# Side-chain swaps in a minibinder against a catfish lectin

The target was the galactose-specific lectin nattectin-like protein of Clarias gariepinus.

Target sequence: MYVPVSRETEYYCVAPSENQGSKFSDPATIAVEEVGGSQSSSLKSDAVTSATTGQYPHRCPGGWLHFKGRCFKYHAMKMDWLSAEKHCLNLGAHLISIHSEEEYWHAKSFIHAQDPRGNPTWIGLSRSEKVFYWSWSDATHITFTKWNPGEPSNVPNELCVHMNWPSPITPDMDWNDISCNNRYAFVCVKITQ

Starting binder sequence: SISVEAVIAMLRFLLAYFLRTKTEATRKAAIDAMEELFEQYGKNSPELKALKEEIERVVEENQ

The predicted pose of the binder on its target:
Amino acid sequence: MYVPVSRETEYYCVAPSENQGSKFSDPATIAVEEVGGSQSSSLKSDAVTSATTGQYPHRCPGGWLHFKGRCFKYHAMKMDWLSAEKHCLNLGAHLISIHSEEEYWHAKSFIHAQDPRGNPTWIGLSRSEKVFYWSWSDATHITFTKWNPGEPSNVPNELCVHMNWPSPITPDMDWNDISCNNRYAFVCVKITQ
Amino acid sequence: SISVEAVIAMLRFLLAYFLRTKTEATRKAAIDAMEELFEQYGKNSPELKALKEEIERVVEENQ
Repeated sequence: MYVPVSRETEYYCVAPSENQGSKFSDPATIAVEEVGGSQSSSLKSDAVTSATTGQYPHRCPGGWLHFKGRCFKYHAMKMDWLSAEKHCLNLGAHLISIHSEEEYWHAKSFIHAQDPRGNPTWIGLSRSEKVFYWSWSDATHITFTKWNPGEPSNVPNELCVHMNWPSPITPDMDWNDISCNNRYAFVCVKITQ
Repeated sequence: SISVEAVIAMLRFLLAYFLRTKTEATRKAAIDAMEELFEQYGKNSPELKALKEEIERVVEENQ
């Protein structure tokens, strides 16, 4: 699957064939999973989720915040991008992916509560030197971006993306591509169990 | 677990953004994020219940 970079007449596209491996549902996948398929066949009152309406509000490990089926943890220790992703992988998670304006503002508020100074914070968006499109480290589809005006800059060797640029917070100015060797705090995200 | 103080900070941040932003899409995104936080965390704290009422009033007044 190919997802073009949006800055130079490129677009983010989502191909349905890539959804099967995703652990985090995009909006279309969520609608399919939540509404139609599992309810009708499985005696929806008992088989699948007779206790679903009685589920706890969140099912995340201690120290992780629950939001809409995902668990979030902020890590203040500054690391390069790959080290940050590996840290998340060791926790069963990935660097954060963001799929809507709502998810974006939740993530931003969560980071702000942890770091009111608004320091740059890694997100899971990167590209390899071999391709000219961005991808989330958790392999979810790109359906949303929050690039600063003028970003991505297409500067050689700026292959990783962080939030909170420039500090302090301004509307519509947030994501910046930069060297993956910079050391920033980061957010790990995993699907609730 | 996440502290009540952290959730309050998130909600105040989101309310401040709601009041500053000019588009319906961004206002709705802020409202939706605040509503989800109340749904997940609002049952356990009289402070969060009171903040919910305050936020709902402010949002209604600024529609």

All structures and binding outcomes described here were computed, and none was measured.

## Tyrosine in place of Ile2 and Ala33

Tyrosine in place of both Ile2 and Ala33 rendered the binder far less sticky in the prediction than the reference, the best design so far and at this point the starting one. The binder's Ile2 had packed from a loop onto the target's Trp64 and Leu65, while Ala33, in helix 2, had grazed the target's Phe67, Glu102 and His106. The variant had no dependable pose. Either ring might have crowded the interface.

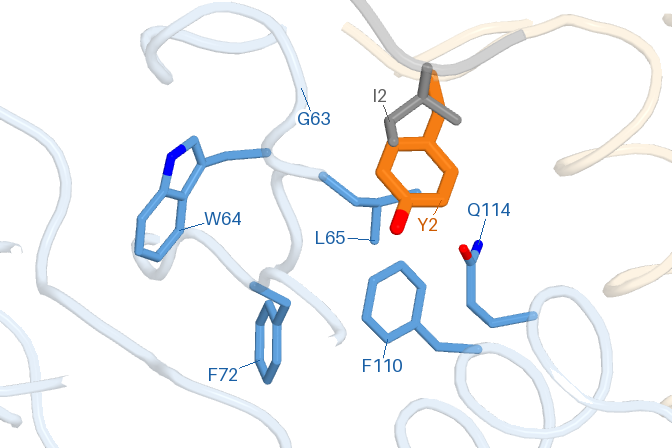
Tyrosine in place of Ile2, overlaid on the earlier pose near the target's Trp64, Leu65 and Phe110, with the old side chain gray, the new one orange and target residues blue. The close-ups each come from a single predicted structure, whose polar contacts are dashed; only those that persist from model to model count as bonds in the text.

## Alanine in place of Ile2, phenylalanine in place of Ala33

The variant with alanine in place of Ile2 and phenylalanine in place of Ala33 was predicted to lose much affinity. Again no reliable complex emerged. Alanine offered less hydrophobic surface to the target's Trp64 and Leu65, and a ring at binder position 33 may have lacked room.

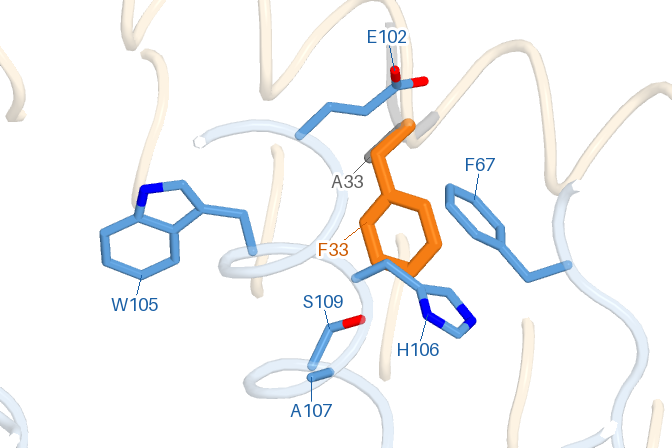
Phenylalanine in place of Ala33, overlaid on the earlier pose near the target's Phe67, Glu102 and His106.

## Lysine in place of Ala33, histidine in place of Tyr41

With lysine in place of Ala33 and histidine in place of Tyr41, the binder was expected to bind far less tightly, and its placement was uncertain. Its Tyr41 had rested on the target's Leu65 and hydrogen-bonded to the His66 backbone. The shorter histidine might not have reached, or lysine might have been too long for alanine's space.

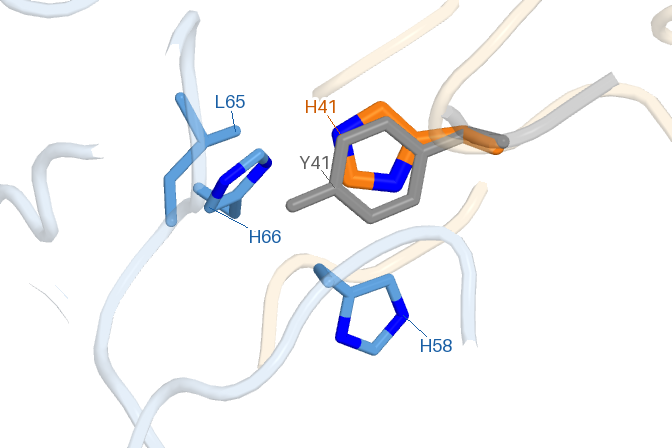
Histidine in place of Tyr41, overlaid on the earlier pose near the target's His58, Leu65 and His66.

## Aspartate in place of Pro46

Introduced into this binder, aspartate in place of Pro46 was roughly neutral for predicted binding. Neither residue at this helix 3 position touched the target consistently, which probably explained the tolerance. The reference stayed unchanged.

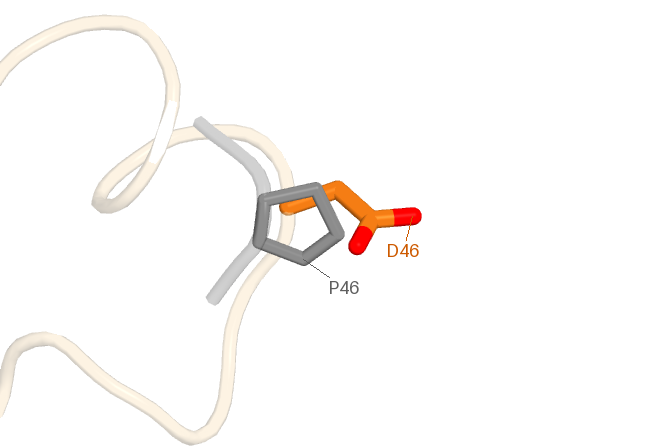
Aspartate in place of Pro46, with no target residue near enough to draw.

## Phenylalanine in place of Ala29, arginine in place of Glu36

The variant with phenylalanine in place of Ala29 and arginine in place of Glu36 was modelled as binding far less tightly than the reference. In helix 2, Ala29 had lain against the target's Glu101, and Glu36 against its Phe67 and Lys68. No trustworthy pose remained. The added ring may have clashed, or arginine may have repelled the target's Lys68.

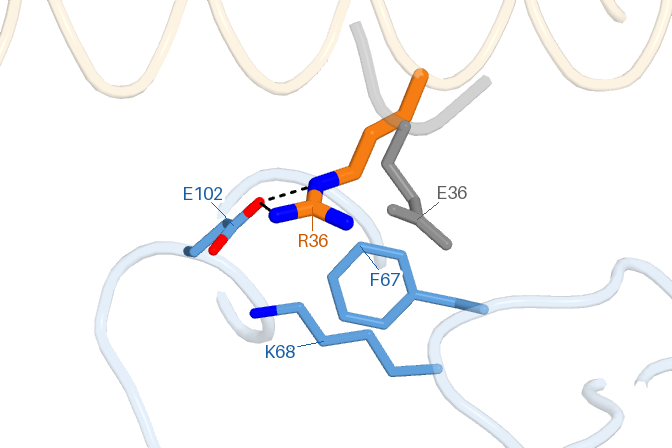
Arginine in place of Glu36, near the target's Phe67, Lys68 and Glu102.

## Tryptophan in place of Tyr17, glutamine in place of Ala33

Tryptophan in place of Tyr17, with glutamine in place of Ala33, made the binder much less sticky in the model. Tyr17, in helix 1, had packed on the target's Trp105 and Pro171; the variant could not be placed confidently. Aromatic, charged and neutral polar replacements for the binder's Ala33 had now all fared badly, suggesting a size limit, although each came with a second swap.

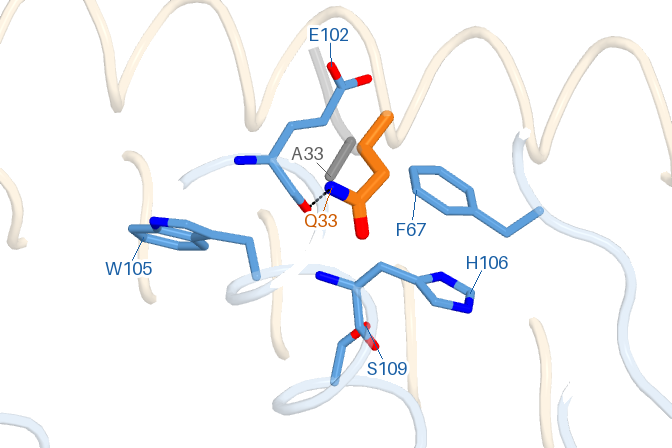
Glutamine in place of Ala33, near the target's Phe67, Glu102 and His106.

## Arginine in place of Ala16, phenylalanine in place of Leu37

The variant with arginine in place of Ala16 and phenylalanine in place of Leu37 was predicted to gain considerable affinity, and became the reference. In helix 2, Leu37 had only brushed the target's His106, whereas phenylalanine packed on its Leu65 and Phe67, plausibly covering a hydrophobic patch more fully. Arg16, in helix 1, just reached the target's His112, where alanine had made no lasting contact.

The binder also shifted. Its Ala25 took over from Ala29 against the target's Glu101, its Thr26 met the target's Trp105, and its Lys28 approached the like-charged target Lys68. Its Gln40 gave up packing and a hydrogen bond with the target's His66.

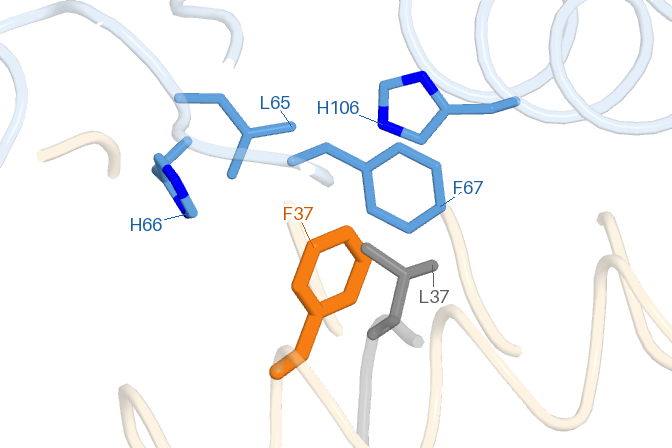
Phenylalanine in place of Leu37, near the target's Leu65, Phe67 and His106.

## Leucine in place of Phe13, asparagine in place of Asp32

With leucine in place of Phe13 and asparagine in place of Asp32, the binder was expected to bind much less tightly, and it had no dependable pose. From helix 1, Phe13 had spanned the target's Trp105, Lys108, Ser109 and His112. From helix 2, Asp32 had formed a salt bridge with the target's Lys68, despite lying near its Glu102. Losing either the broad ring or the charge could have been responsible.

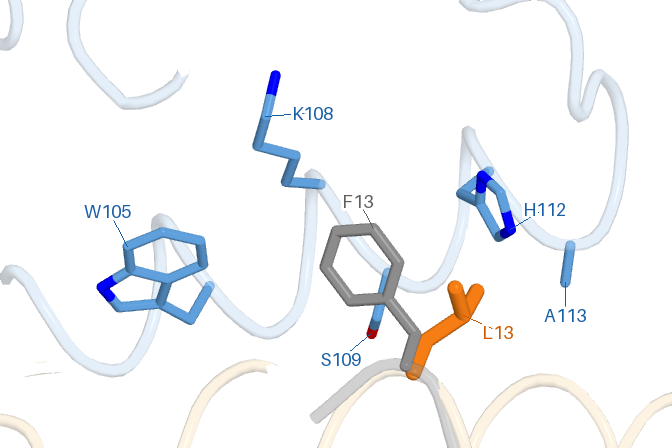
Leucine in place of Phe13, overlaid on the earlier pose near the target's Trp105, Lys108, Ser109 and His112.

## Threonine in place of Ala6, methionine in place of Phe37

Introduced together, threonine in place of Ala6 and methionine in place of Phe37 were a large setback for predicted binding. Threonine, in helix 1, skimmed the target's Ala113 and Gln114 as alanine had. Methionine lost the ring's packing on the target's Leu65 and Phe67, only grazing Phe67 and His106. The pose shifted, restoring the starting contacts of the binder's Ala29 and Gln40. This pointed to the binder's Phe37 as an anchor, though neither pair of swaps isolated it.

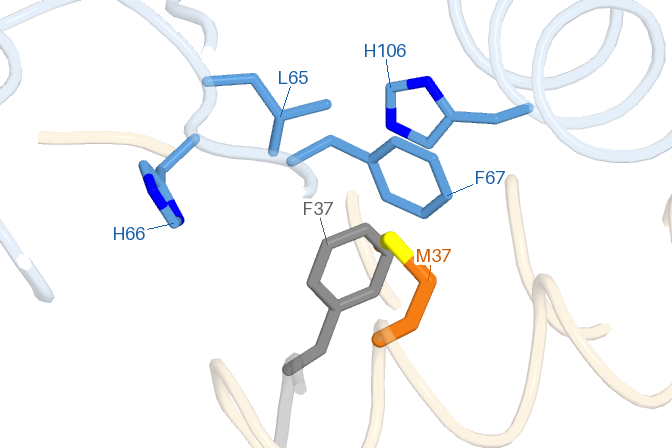
Methionine in place of Phe37, near the target's Leu65, Phe67 and His106.

## Lysine in place of Glu53

The variant with lysine in place of Glu53 was computed to bind far less tightly than the reference and lacked a reliable pose. Glu53, in helix 3, had made no persistent contact with the target, so the contacts did not explain the result.

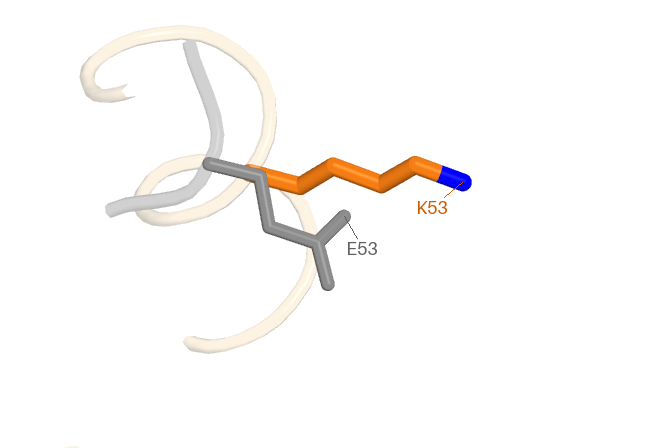
Lysine in place of Glu53, overlaid on the earlier pose, with no target residue near enough to draw.

## Arginine in place of Asp32, threonine in place of Gln40

Arginine in place of Asp32, with threonine in place of Gln40, left the binder far less sticky in the prediction. Arginine formed a salt bridge with the target's Glu102 but faced its Lys68 with a like charge, reversing aspartate's arrangement. Threonine lost glutamine's hydrogen bond to the target's His66 backbone. The pose moved, and the binder's Lys28 lost its own bridge to the target's Glu102. The new charge pair apparently did not offset these losses.

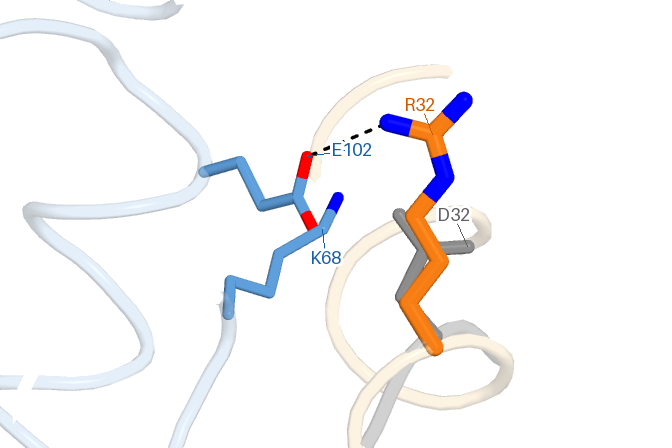
Arginine in place of Asp32, near the target's Lys68 and Glu102.

## Proline in place of Asp32, glycine in place of Gln40

The variant with proline in place of Asp32 and glycine in place of Gln40 was predicted to lose much affinity, and no credible complex was found. The swaps removed the side chains that had bonded to the target's Lys68 and His66 backbone. Proline and glycine both tend to destabilize helices, so the binder's helix 2 may also have suffered.

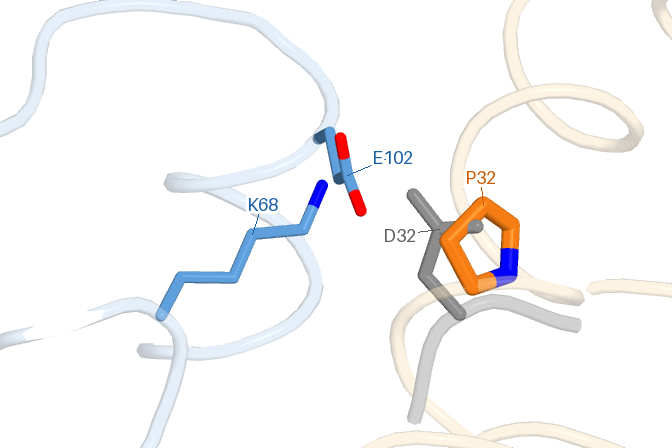
Proline in place of Asp32, overlaid on the earlier pose near the target's Lys68 and Glu102.

## Lysine in place of Met34

With lysine in place of Met34, the binder was expected to bind more tightly, and this variant became the reference. Neither residue at this helix 2 position contacted the target steadily, but the binder's Tyr41 gained packing on the target's Leu65. The benefit was presumably indirect.

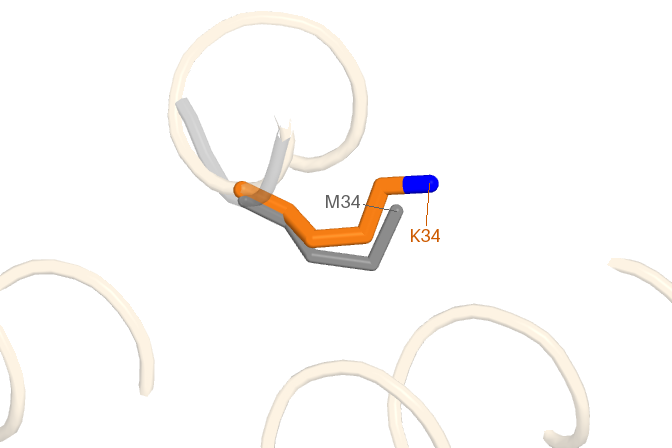
Lysine in place of Met34, with no target residue near enough to draw.

## Leucine in place of Tyr17, alanine in place of Glu36

Introduced together, leucine in place of Tyr17 and alanine in place of Glu36 were about neutral for predicted binding and were not kept. Leucine preserved tyrosine's packing on the target's Trp105. Alanine still touched the target's Phe67, but lost glutamate's packing on Lys68 and its hydrogen bonds to His66 and the Lys68 backbone. The pose shifted, and the binder's Phe13 left the target's Trp105. Either these contacts were dispensable or the swaps offset each other.

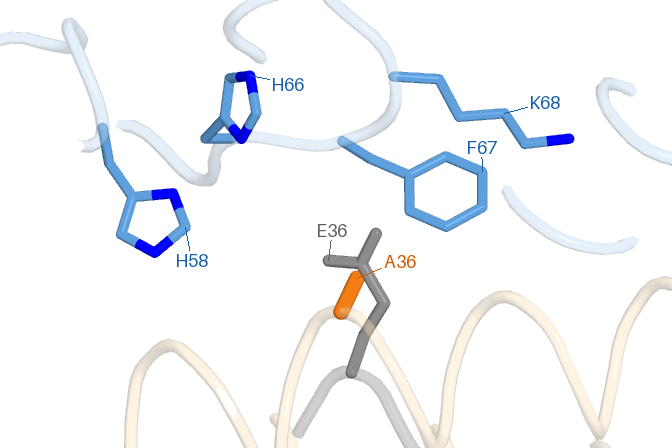
Alanine in place of Glu36, near the target's His66, Phe67 and Lys68.

## Isoleucine in place of Leu14, methionine in place of Asp32

The variant with isoleucine in place of Leu14 and methionine in place of Asp32 was modelled as binding far less tightly than the reference, with its position unresolved. Leu14, in helix 1, had packed on the target's Trp105 and Ser109, where isoleucine's branching near the backbone may have fitted poorly. Methionine, like every replacement for the binder's Asp32, could not form the salt bridge to the target's Lys68.

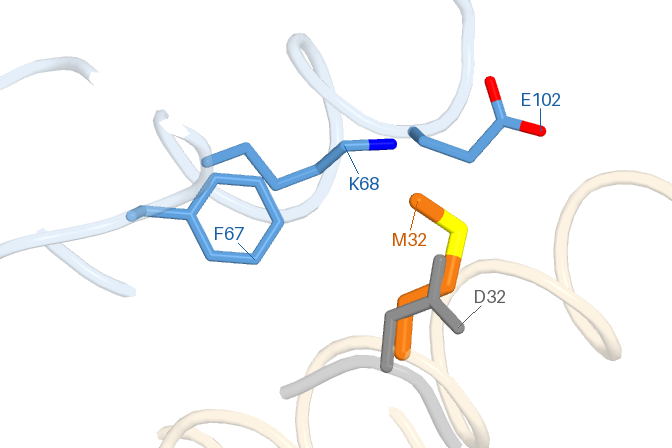
Methionine in place of Asp32, near the target's Phe67, Lys68 and Glu102.

## Methionine in place of Tyr17, leucine in place of Ala30

Methionine in place of Tyr17, with leucine in place of Ala30, rendered the binder stickier in the prediction, and both entered the reference. Methionine kept the packing on the target's Trp105, suggesting that no ring was needed. Position 30, in helix 2, had no regular target contact before or after. The binder's Ser1 gained a backbone-to-backbone hydrogen bond with the target's Gly63, and its Ala29 met the target's Glu102, while its Tyr41 left the target's Leu65. The swaps' separate contributions remained unknown.

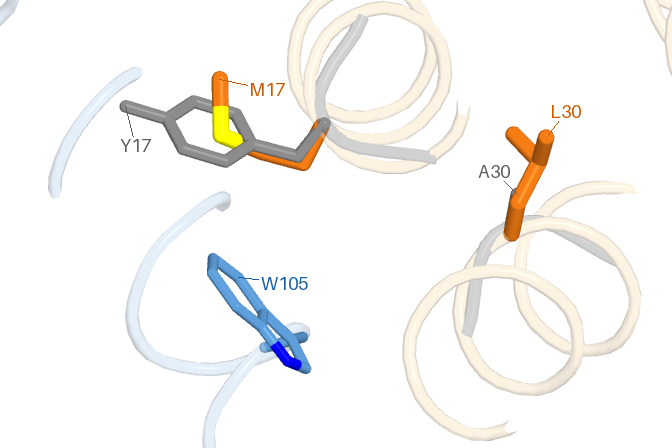
Methionine in place of Tyr17 and leucine in place of Ala30, with the target's Trp105.

## Leucine in place of Ala25, serine in place of Glu36

The variant with leucine in place of Ala25 and serine in place of Glu36 was predicted to lose affinity and was not kept. Leucine, in helix 2, packed on the target's Glu101 as alanine had. Serine retained the target's Phe67 but lost the packing and backbone hydrogen bond at Lys68, and the binder's Ser1 lost its bond to the target's Gly63. Since alanine had been tolerated at binder position 36, the shorter side chain alone was not a convincing explanation.

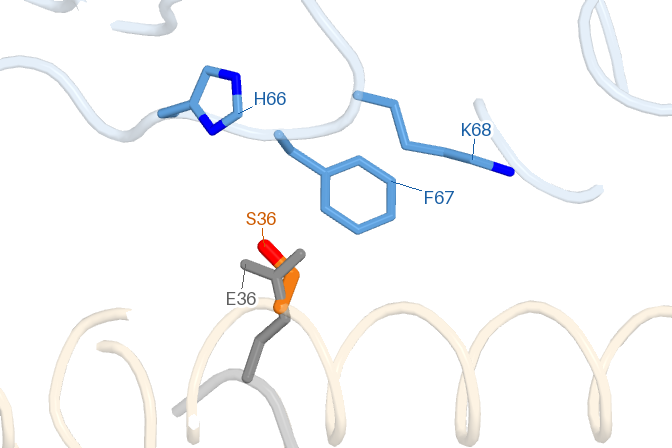
Serine in place of Glu36, near the target's His66, Phe67 and Lys68.

## What the predictions favored

The best design carried arginine in place of Ala16, methionine in place of Tyr17, leucine in place of Ala30, lysine in place of Met34 and phenylalanine in place of Leu37. It was predicted to bind far better than the starting design, with a confidently modelled interface.

Final binder sequence: SISVEAVIAMLRFLLRMFLRTKTEATRKALIDAKEEFFEQYGKNSPELKALKEEIERVVEENQ

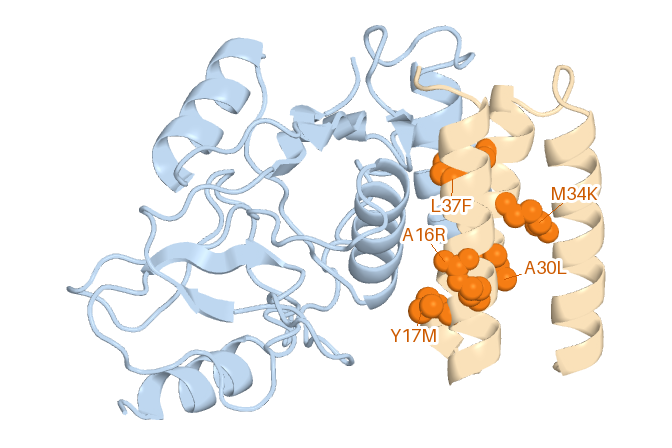
The whole final complex, with the target pale blue, the binder pale orange and side chains differing from the start as orange spheres.

The predictions favored hydrophobic cover for two target surfaces. The binder's Ile2, Met10 and Phe37 gathered around the target's Leu65, with Phe37 also reaching Phe67; designs with the ring at position 37 outperformed those with leucine or methionine. The binder's Phe13, Leu14 and Met17 covered the target helix around Trp105 and Ser109, and position 17 accepted aliphatic side chains.

Beside these surfaces, the models favored complementary charges: the binder's Asp32 with the target's Lys68, and its Lys28 with the target's Glu102. The binder's Ser1, Glu36 and Gln40 hydrogen-bonded to the target backbone, although Glu36 appeared less essential.

The predictions argued against enlarging the binder's Ala33, removing the charge of Asp32, putting arginine at position 36 or placing helix breakers in helix 2, though all of this evidence came from paired swaps. Positions away from the target also mattered: lysine improved predicted binding at binder position 34 and sharply weakened it at position 53.